Substitutions in a minibinder against a TACK group NUDIX hydrolase

Target, a NUDIX hydrolase from the TACK group: MSEFGSLIDSRRIYDGRVIGLRVDRIRLPSGEVFDREVVEHRGAVAMLPLLDDGRLLLIRQYRHPVGKILLEIPAGTLSDGETPEHCARRELVEETGYTADDLEELFSCFLAPGYSSEKIHLFLATRLRKVGGNPEIDEFIRLEPTTLEDAEKMIEKGEILDAKTISAIAYFLLTR

Starting minibinder: SKEEEIELLEWLIDKAAKNMWEAREAIEAAEDDGEDAEDAERRFETYRRLYRGLDRLLREVKAQ

This is the structural model for those sequences.
């Protein structure tokens, strides 16, 4: 029996378009039994798109769960059987209308592992080329090219609030 | 895991702090030599801004 417990039972409560919800019953080595709520998610990608002129191609996107428009890097959910790289190429085009000649995975991380299986893969996207018609296909997403200096100021002031976006920009600036 | 996210953020904060210290030393060296410190000052500001934003984020993550 592992020190973190053994699975006794697992019950799926909800199976939605984006997430699933299950409850796992766990027995600790002590014999104590408890339930764990788990949000199931296929995983995600995010892309830090660096334009040739040195600006970041950020987006403003309404996020219903927090009721705010956030300034973020483009991101999307993996489809079944899709590799992170393929997903990153597809989602970058869908959300910005740009493709990237170069994608480099920077890091991956779990976004909320206390209750969710969601893992996100972060890519640097360079040598961008516009291939789409209208990037404002959805009224809730708008492109906002942003200088690195402005992004730094926004991170300092709390005007960029999104964790994946802060982490990706900081990682880029601190390691390159 | 939450611990992995905290470890990443702590690593980034530590790196920002070290880079700030190095930039400050470069500013002082340039001033001692009578040279322009503009590049080092710009780097210092970059790292200071990142440090403040990452520190805020880490506190929010730990409070969850």
């Amino acid at each position: 029996m592992s020190e973190f417990g053994s699975l006794i039972d697992s019950r799926r409560i909800y199976d939605g378009r984006v997430i699933g919800l299950r409850v796992d019953r766990i027995r600790l080595p002590s014999g104590e039994v408890f339930d764990r709520e788990v949000v199931e998610h296929r995983g995600a990608v995010a892309m830090l798109p660096l334009l040739d002129d040195g600006r970041l191609l950020l987006i403003r996107q309404y996020r219903h769960p927090v009721g705010k428009i956030l300034l973020e890097i483009p991101a999307g959910t993996l489809s079944d059987g899709e590799t992170p790289e393929h997903c990153a190429r597809r989602e970058l085009v869908e959300e910005t209308g740009y493709t990237a000649d170069d994608l480099e995975e920077l890091f991956s991380c779990f976004l909320a592992p206390g209750y969710s299986s969601e893992k996100i893969h972060l890519f640097l996207a360079t040598r961008l080329r516009k291939v789409g018609g209208n990037p404002e296909i959805d009224e809730f997403i708008r492109l906002e090219p942003t200088t690195l200096e402005d992004a730094e100021k926004m991170i300092e002031k709390g005007e960029i609030l999104d964790a994946k976006t802060i982490s990706a920009i900081a990682y880029f600036l601190l390691t390159r | 895991s939450k611990e992995e996210e905290i470890e990443l953020l702590e690593w980034l904060i530590d790196k920002a702090a070290k880079n700030m210290w190095e930039a400050r030393e470069a500013i002082e060296a340039a001033e001692d030599d009578g040279e322009d410190a503009e590049d080092a000052e710009r780097r210092f500001e970059t790292y200071r801004r990142l440090y403040r934003g990452l520190d805020r984020l880490l506190r929010e993550v730990k409070a969850q």

All structures and binding outcomes described here were predicted by computer, and none was measured.

Mutant 1. The starting binder received E5→L/T46→V/Y51→F. E5 had grazed target F110 and L111, T46 had hydrogen-bonded to target E152, and Y51 had no steady contact. Predicted binding was much weaker, and the start remained the running best. No reliable complex emerged. Valine cannot make threonine's side-chain hydrogen bond, but the cost of that edit was not isolated.

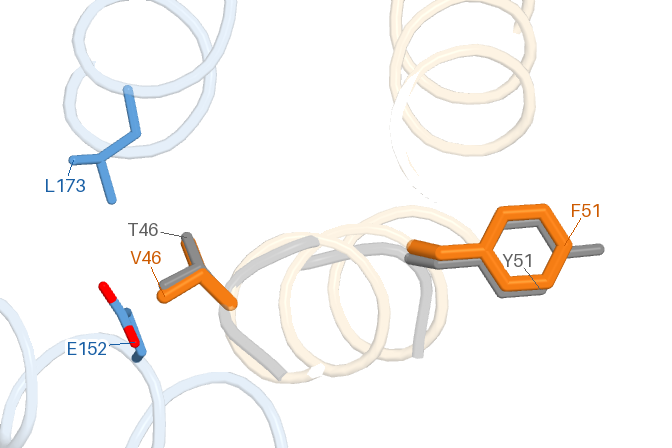
Binder T46→V/Y51→F overlaid on the earlier pose near target E152 and L173, with old side chains gray, new ones orange and target residues blue. In every panel, a dashed line is a polar contact in that particular model; only those that persist from model to model count as bonds in the text.

Mutant 2. The edits were S1→N/R43→K/L57→P. S1 had rested on target P113 and L57 on target A163 and I166, while R43 had no stable partner. The mutant was predicted to bind far more weakly, and its placement was uncertain. Proline may have disrupted the binder's second helix while removing a hydrophobic contact.

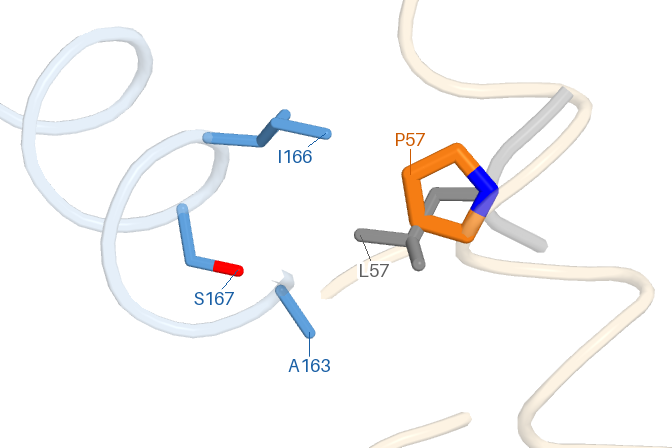
Binder L57→P overlaid near target A163, I166 and S167.

Mutant 3. W11→F/R49→L/L54→H changed three contacting residues. W11 had lain against target Y171 and T175, R49 had formed salt bridges with target E149, E152 and E156, and L54 had touched target A170. Predicted binding weakened sharply, with no dependable pose. Leucine cannot pair with carboxylates, and polar histidine may suit the surface around A170 poorly.

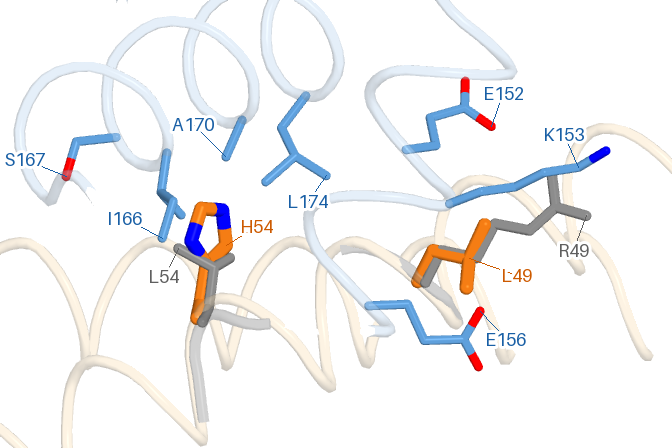
Binder R49→L/L54→H overlaid near target E152, K153, E156 and A170.

Mutant 4. E4→P/T46→V/Y51→F combined two edits from mutant 1 with a change at E4, a loop residue lying against target F110. Predicted binding was much stronger, and this became the running best. P4 touched target F110 and P113, V46 still touched target E152, and F51 had no steady partner. Binder L8 gained contact with target C109, and binder N19 a hydrogen bond to the backbone of target L174, although salt bridges from binder R42 to E152 and R49 to E149 disappeared. The contrast with mutant 1 pointed to positions 4 and 5; proline may have steadied the entry to the first helix.

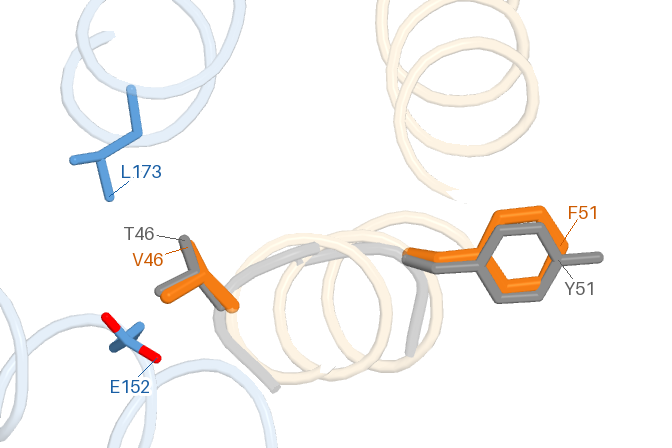
Binder T46→V/Y51→F near target E152 and L173.

Mutant 5. The new running best received W11→Y/A16→M/R48→N. W11 had contacted target Y171 and T175, A16 had touched target L174, and R48 had paired with target E156. Predicted binding fell far below that of mutant 4, and no convincing complex formed. A smaller ring, crowding near L174 or the missing charge could each have contributed.

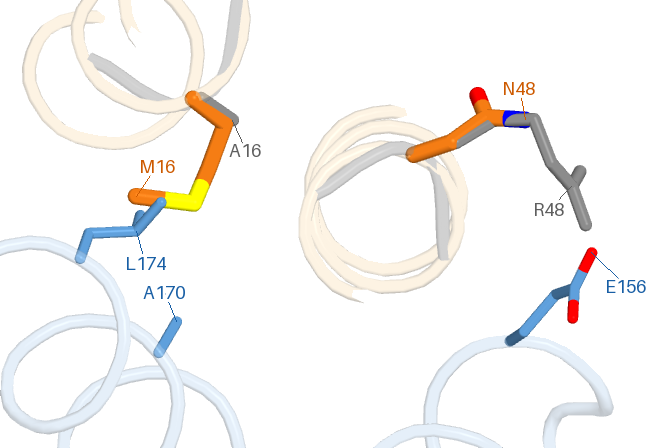
Binder A16→M/R48→N overlaid near target E156, A170 and L174.

Mutant 6. R48→K/R49→A/G53→P altered the second helix. R48 had paired with target E156, R49 with target E152 and E156, and G53 had brushed target I155 and E156. The prediction was for much weaker binding, without a trustworthy pose. Alanine removed a positive charge facing the acidic patch, and proline probably strained the helix.

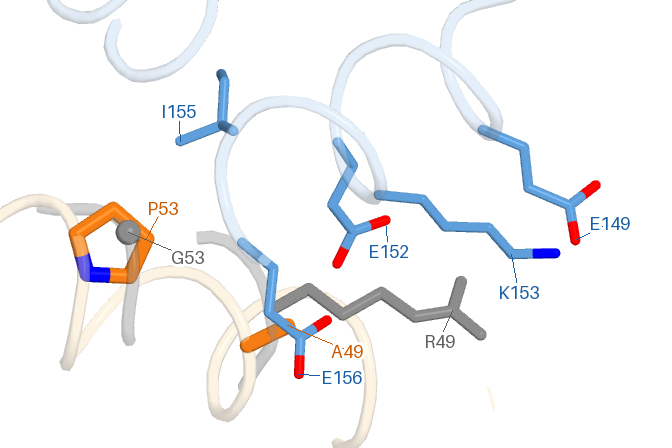
Binder R49→A/G53→P near target E152, I155 and E156.

Mutant 7. In K15→F/R49→K/L50→W, K15 had touched target L174, R49 had bridged the two target glutamates, and L50 had nestled against target A170, L173 and L174. Predicted binding was again far weaker, with the placement unresolved. Tryptophan may have been too bulky there, and lysine offers fewer hydrogen-bond donors than arginine.

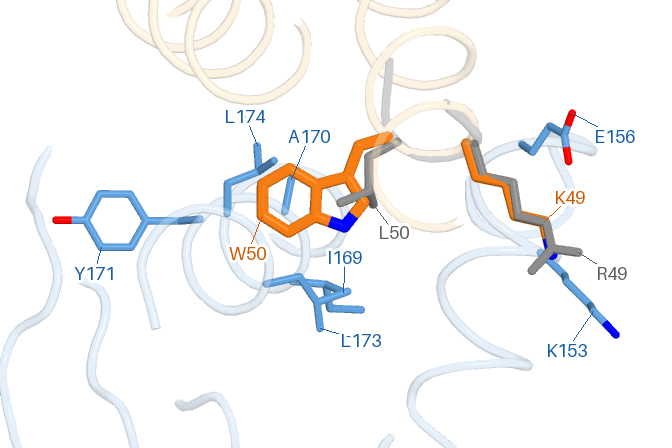
Binder R49→K/L50→W overlaid near target E156, A170, L173 and L174.

Mutant 8. E5→I/K15→I/V46→F replaced residues that had skimmed target F110 to P113, touched target L174 and touched target E152, respectively. This mutant was predicted to bind much more weakly and had no reliable pose. Branching close to the backbone makes isoleucine a mediocre helix former, which may have mattered, as may the bulk of phenylalanine beside E152.

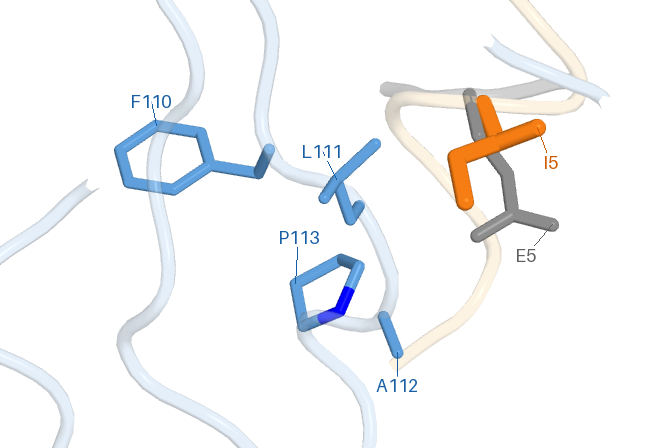
Binder E5→I overlaid near target F110, L111, A112 and P113.

Mutant 9. The edits were E5→L/E7→Q/R43→K. E5 had only skimmed target F110 to P113, and neither E7 nor R43 had a steady partner. Much stronger binding was predicted, making this the running best. The backbone of L5 hydrogen-bonded to that of target F110, and binder L12 gained contact with target A170, while binder P4 left F110. Q7 and K43 made no stable contacts. Leucine may have helped seat the backbone against the target strand, though no edit was isolated. E5→L and R43→K had appeared in mutants 1 and 2, so their effects had to be read alongside the accompanying edits.

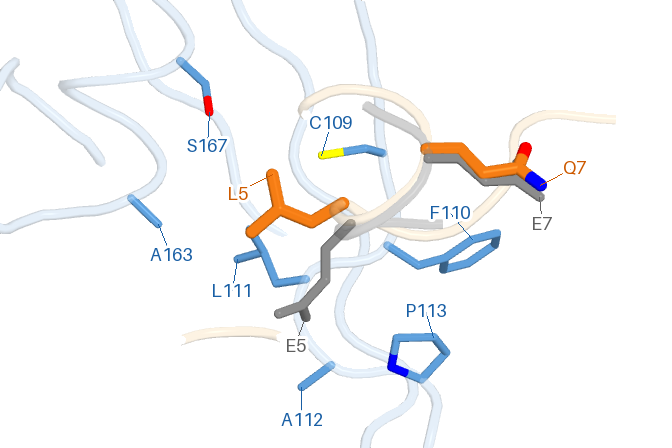
Binder E5→L/E7→Q near target C109, F110, L111 and S167.

Mutant 10. K15→G/R48→Q/R52→E was introduced into mutant 9. K15 had touched target L174, and both arginines had formed salt bridges with target E156. Predicted binding dropped steeply, leaving no credible pose. Glutamate at 52 would be expected to repel E156, and glycine may have loosened the first helix.

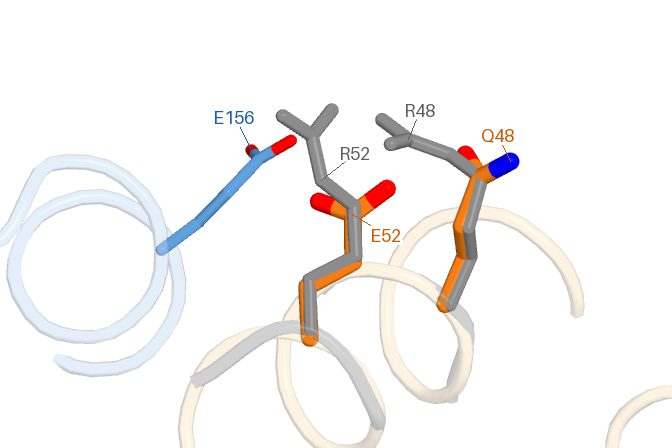
Binder R48→Q/R52→E overlaid near target E156.

Mutant 11. V46→I/L50→I/L57→F exchanged one hydrophobic residue for another at three sites. V46 had touched target E152, L50 target A170, L173 and L174, and L57 target A163 and I166. Predicted binding became much weaker. None of the new residues held a steady contact, and the backbone bond at binder L5 and the salt bridge from binder R49 to target E156 were lost. Side-chain shape, beyond hydrophobicity, probably mattered on this face.

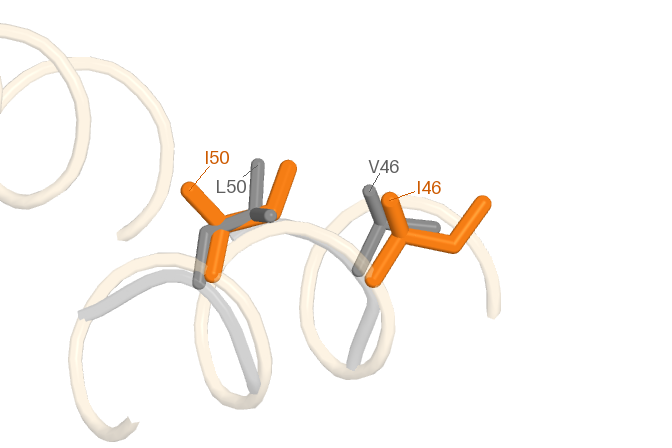
Binder V46→I/L50→I, with the old binder overlaid on the new pose and no target residue close enough to draw.

Mutant 12. In E3→Q/R48→K/R56→K, E3 had grazed target C109 and F110, R48 had paired with target E156, and R56 had hydrogen-bonded to the backbone of target I155 and E156. Predicted binding was weaker. Q3 only brushed target P113, K48 had no steady partner, and K56 just reached target G158. Lysine kept the charge but apparently lacked the reach and hydrogen-bonding geometry of arginine.

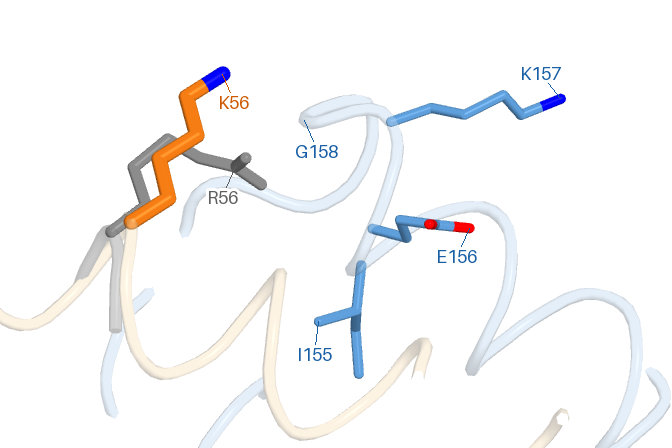
Binder R56→K near target I155, E156, K157 and G158.

Mutant 13. The edits were L5→I/K15→I/E31→D. L5 had made the backbone bond to target F110, K15 had touched target L174, and E31 had no steady contact. Binding was predicted to be far weaker. I15 still touched L174, but I5 lost the backbone bond and only grazed target S167. Contacts from binder W11 to target T175 and binder L12 to target A170 also vanished, suggesting that the isoleucines had shifted the first helix.

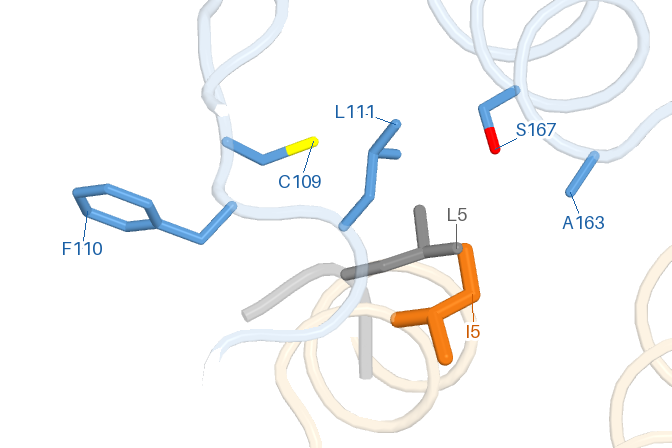
Binder L5→I near target C109, F110, L111 and S167.

Mutant 14. A16→M/V46→R/L54→I replaced residues touching target L174, E152 and A170, respectively. The result was much weaker predicted binding. M16 contacted target A170 and L174, R46 formed a salt bridge with E152 and touched target L173, and I54 moved to target I166. However, binder L5 lost its backbone bond, W11 left target T175, and L12 left L174. The larger side chains may have gained local contacts by displacing the first helix.

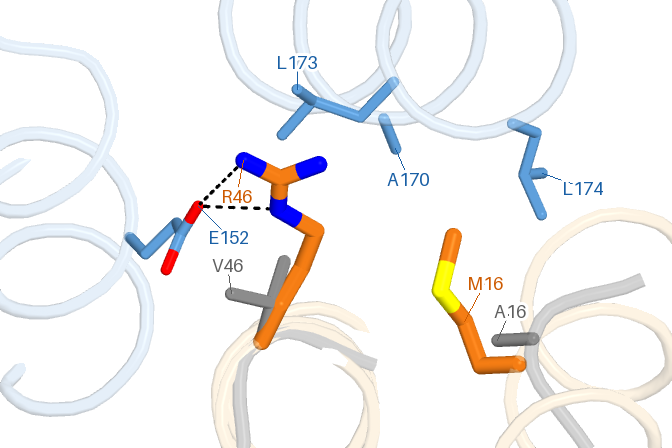
Binder A16→M/V46→R near target E152, A170, L173 and L174.

Mutant 15. L5→M/K15→F/R49→A changed the binder's partners for the target F110 backbone, target L174, and target E152 and E156, respectively. Predicted binding weakened greatly, and no pose could be assigned with confidence. The missing R49 salt bridges were a plausible cause, as in mutant 6, although K15→F had also featured in mutant 7.

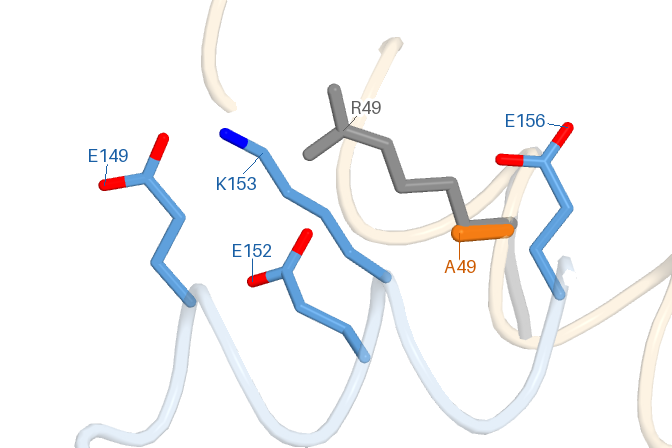
Binder R49→A overlaid near target E149, E152, K153 and E156.

Mutant 16. In P4→E/A16→L/R49→E, P4 had rested on target P113, A16 on target L174, and R49 had bridged target E152 and E156. Far weaker binding was predicted, with no settled pose. Glutamate at 49 would face like charges, while losing the proline and enlarging residue 16 may have added to the cost.

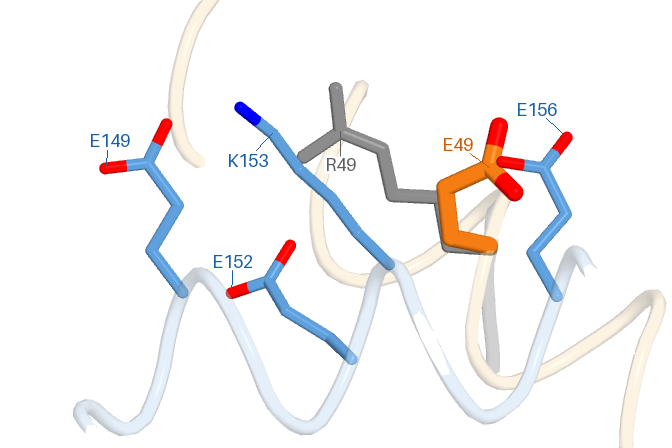
Binder R49→E overlaid near target E149, E152, K153 and E156.

Mutant 17. L5→M/R48→L/R49→F altered the residue bonded to the target F110 backbone and two arginines paired with the target's acidic patch. Predicted binding was much weaker. M5 only brushed target C109 to L111 and S167, and L48 had no steady contact. F49 still lay against target E152, K153 and E156, but that packing apparently could not make up for the lost salt bridges and backbone bond.

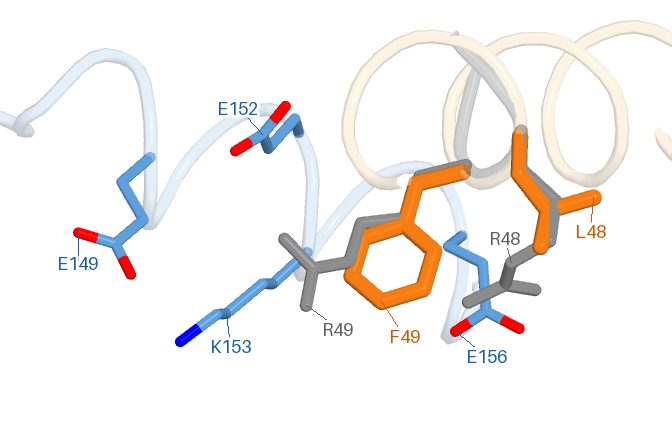
Binder R48→L/R49→F near target E149, E152, K153 and E156.

Mutant 9 was the best design overall, carrying E4→P/E5→L/E7→Q/R43→K/T46→V/Y51→F. Its predicted binding was much stronger than that of the start, and its interface was modelled with confidence.

Final minibinder: SKEPLIQLLEWLIDKAAKNMWEAREAIEAAEDDGEDAEDAERKFEVYRRLFRGLDRLLREVKAQ

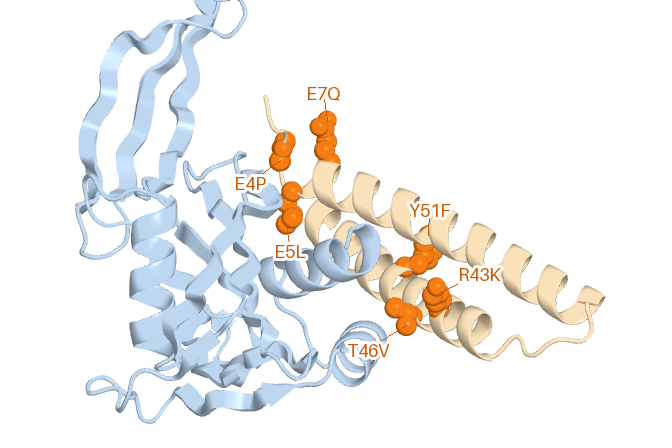
The final complex, with the target pale blue, the binder pale orange and side chains that differ from the start as orange spheres.

The predictions favored a closely fitted hydrophobic face beside a group of arginines, although edits always came in sets and individual preferences remain inferences. On the hydrophobic face, binder W11 covered target Y171 and T175, while binder L12, K15, A16, Y47, L50 and L54 surrounded target A170 and L174. Binder L57 met target A163 and I166, and binder L8 met target F107. Small side chains were favored at binder positions 16 and 46, and leucine at 50, 54 and 57.

Arginine was favored at binder positions 48, 49 and 52 to pair with target E156, with R49 also reaching target E152, and at 56 to bond with the target backbone. Near the binder's N terminus, the predictions favored P4 against target P113 and L5 with its backbone bonded to target F110. They argued against proline within the second helix, extra bulk or altered branching on the hydrophobic face, and neutral, acidic or even lysine replacements for the interface arginines.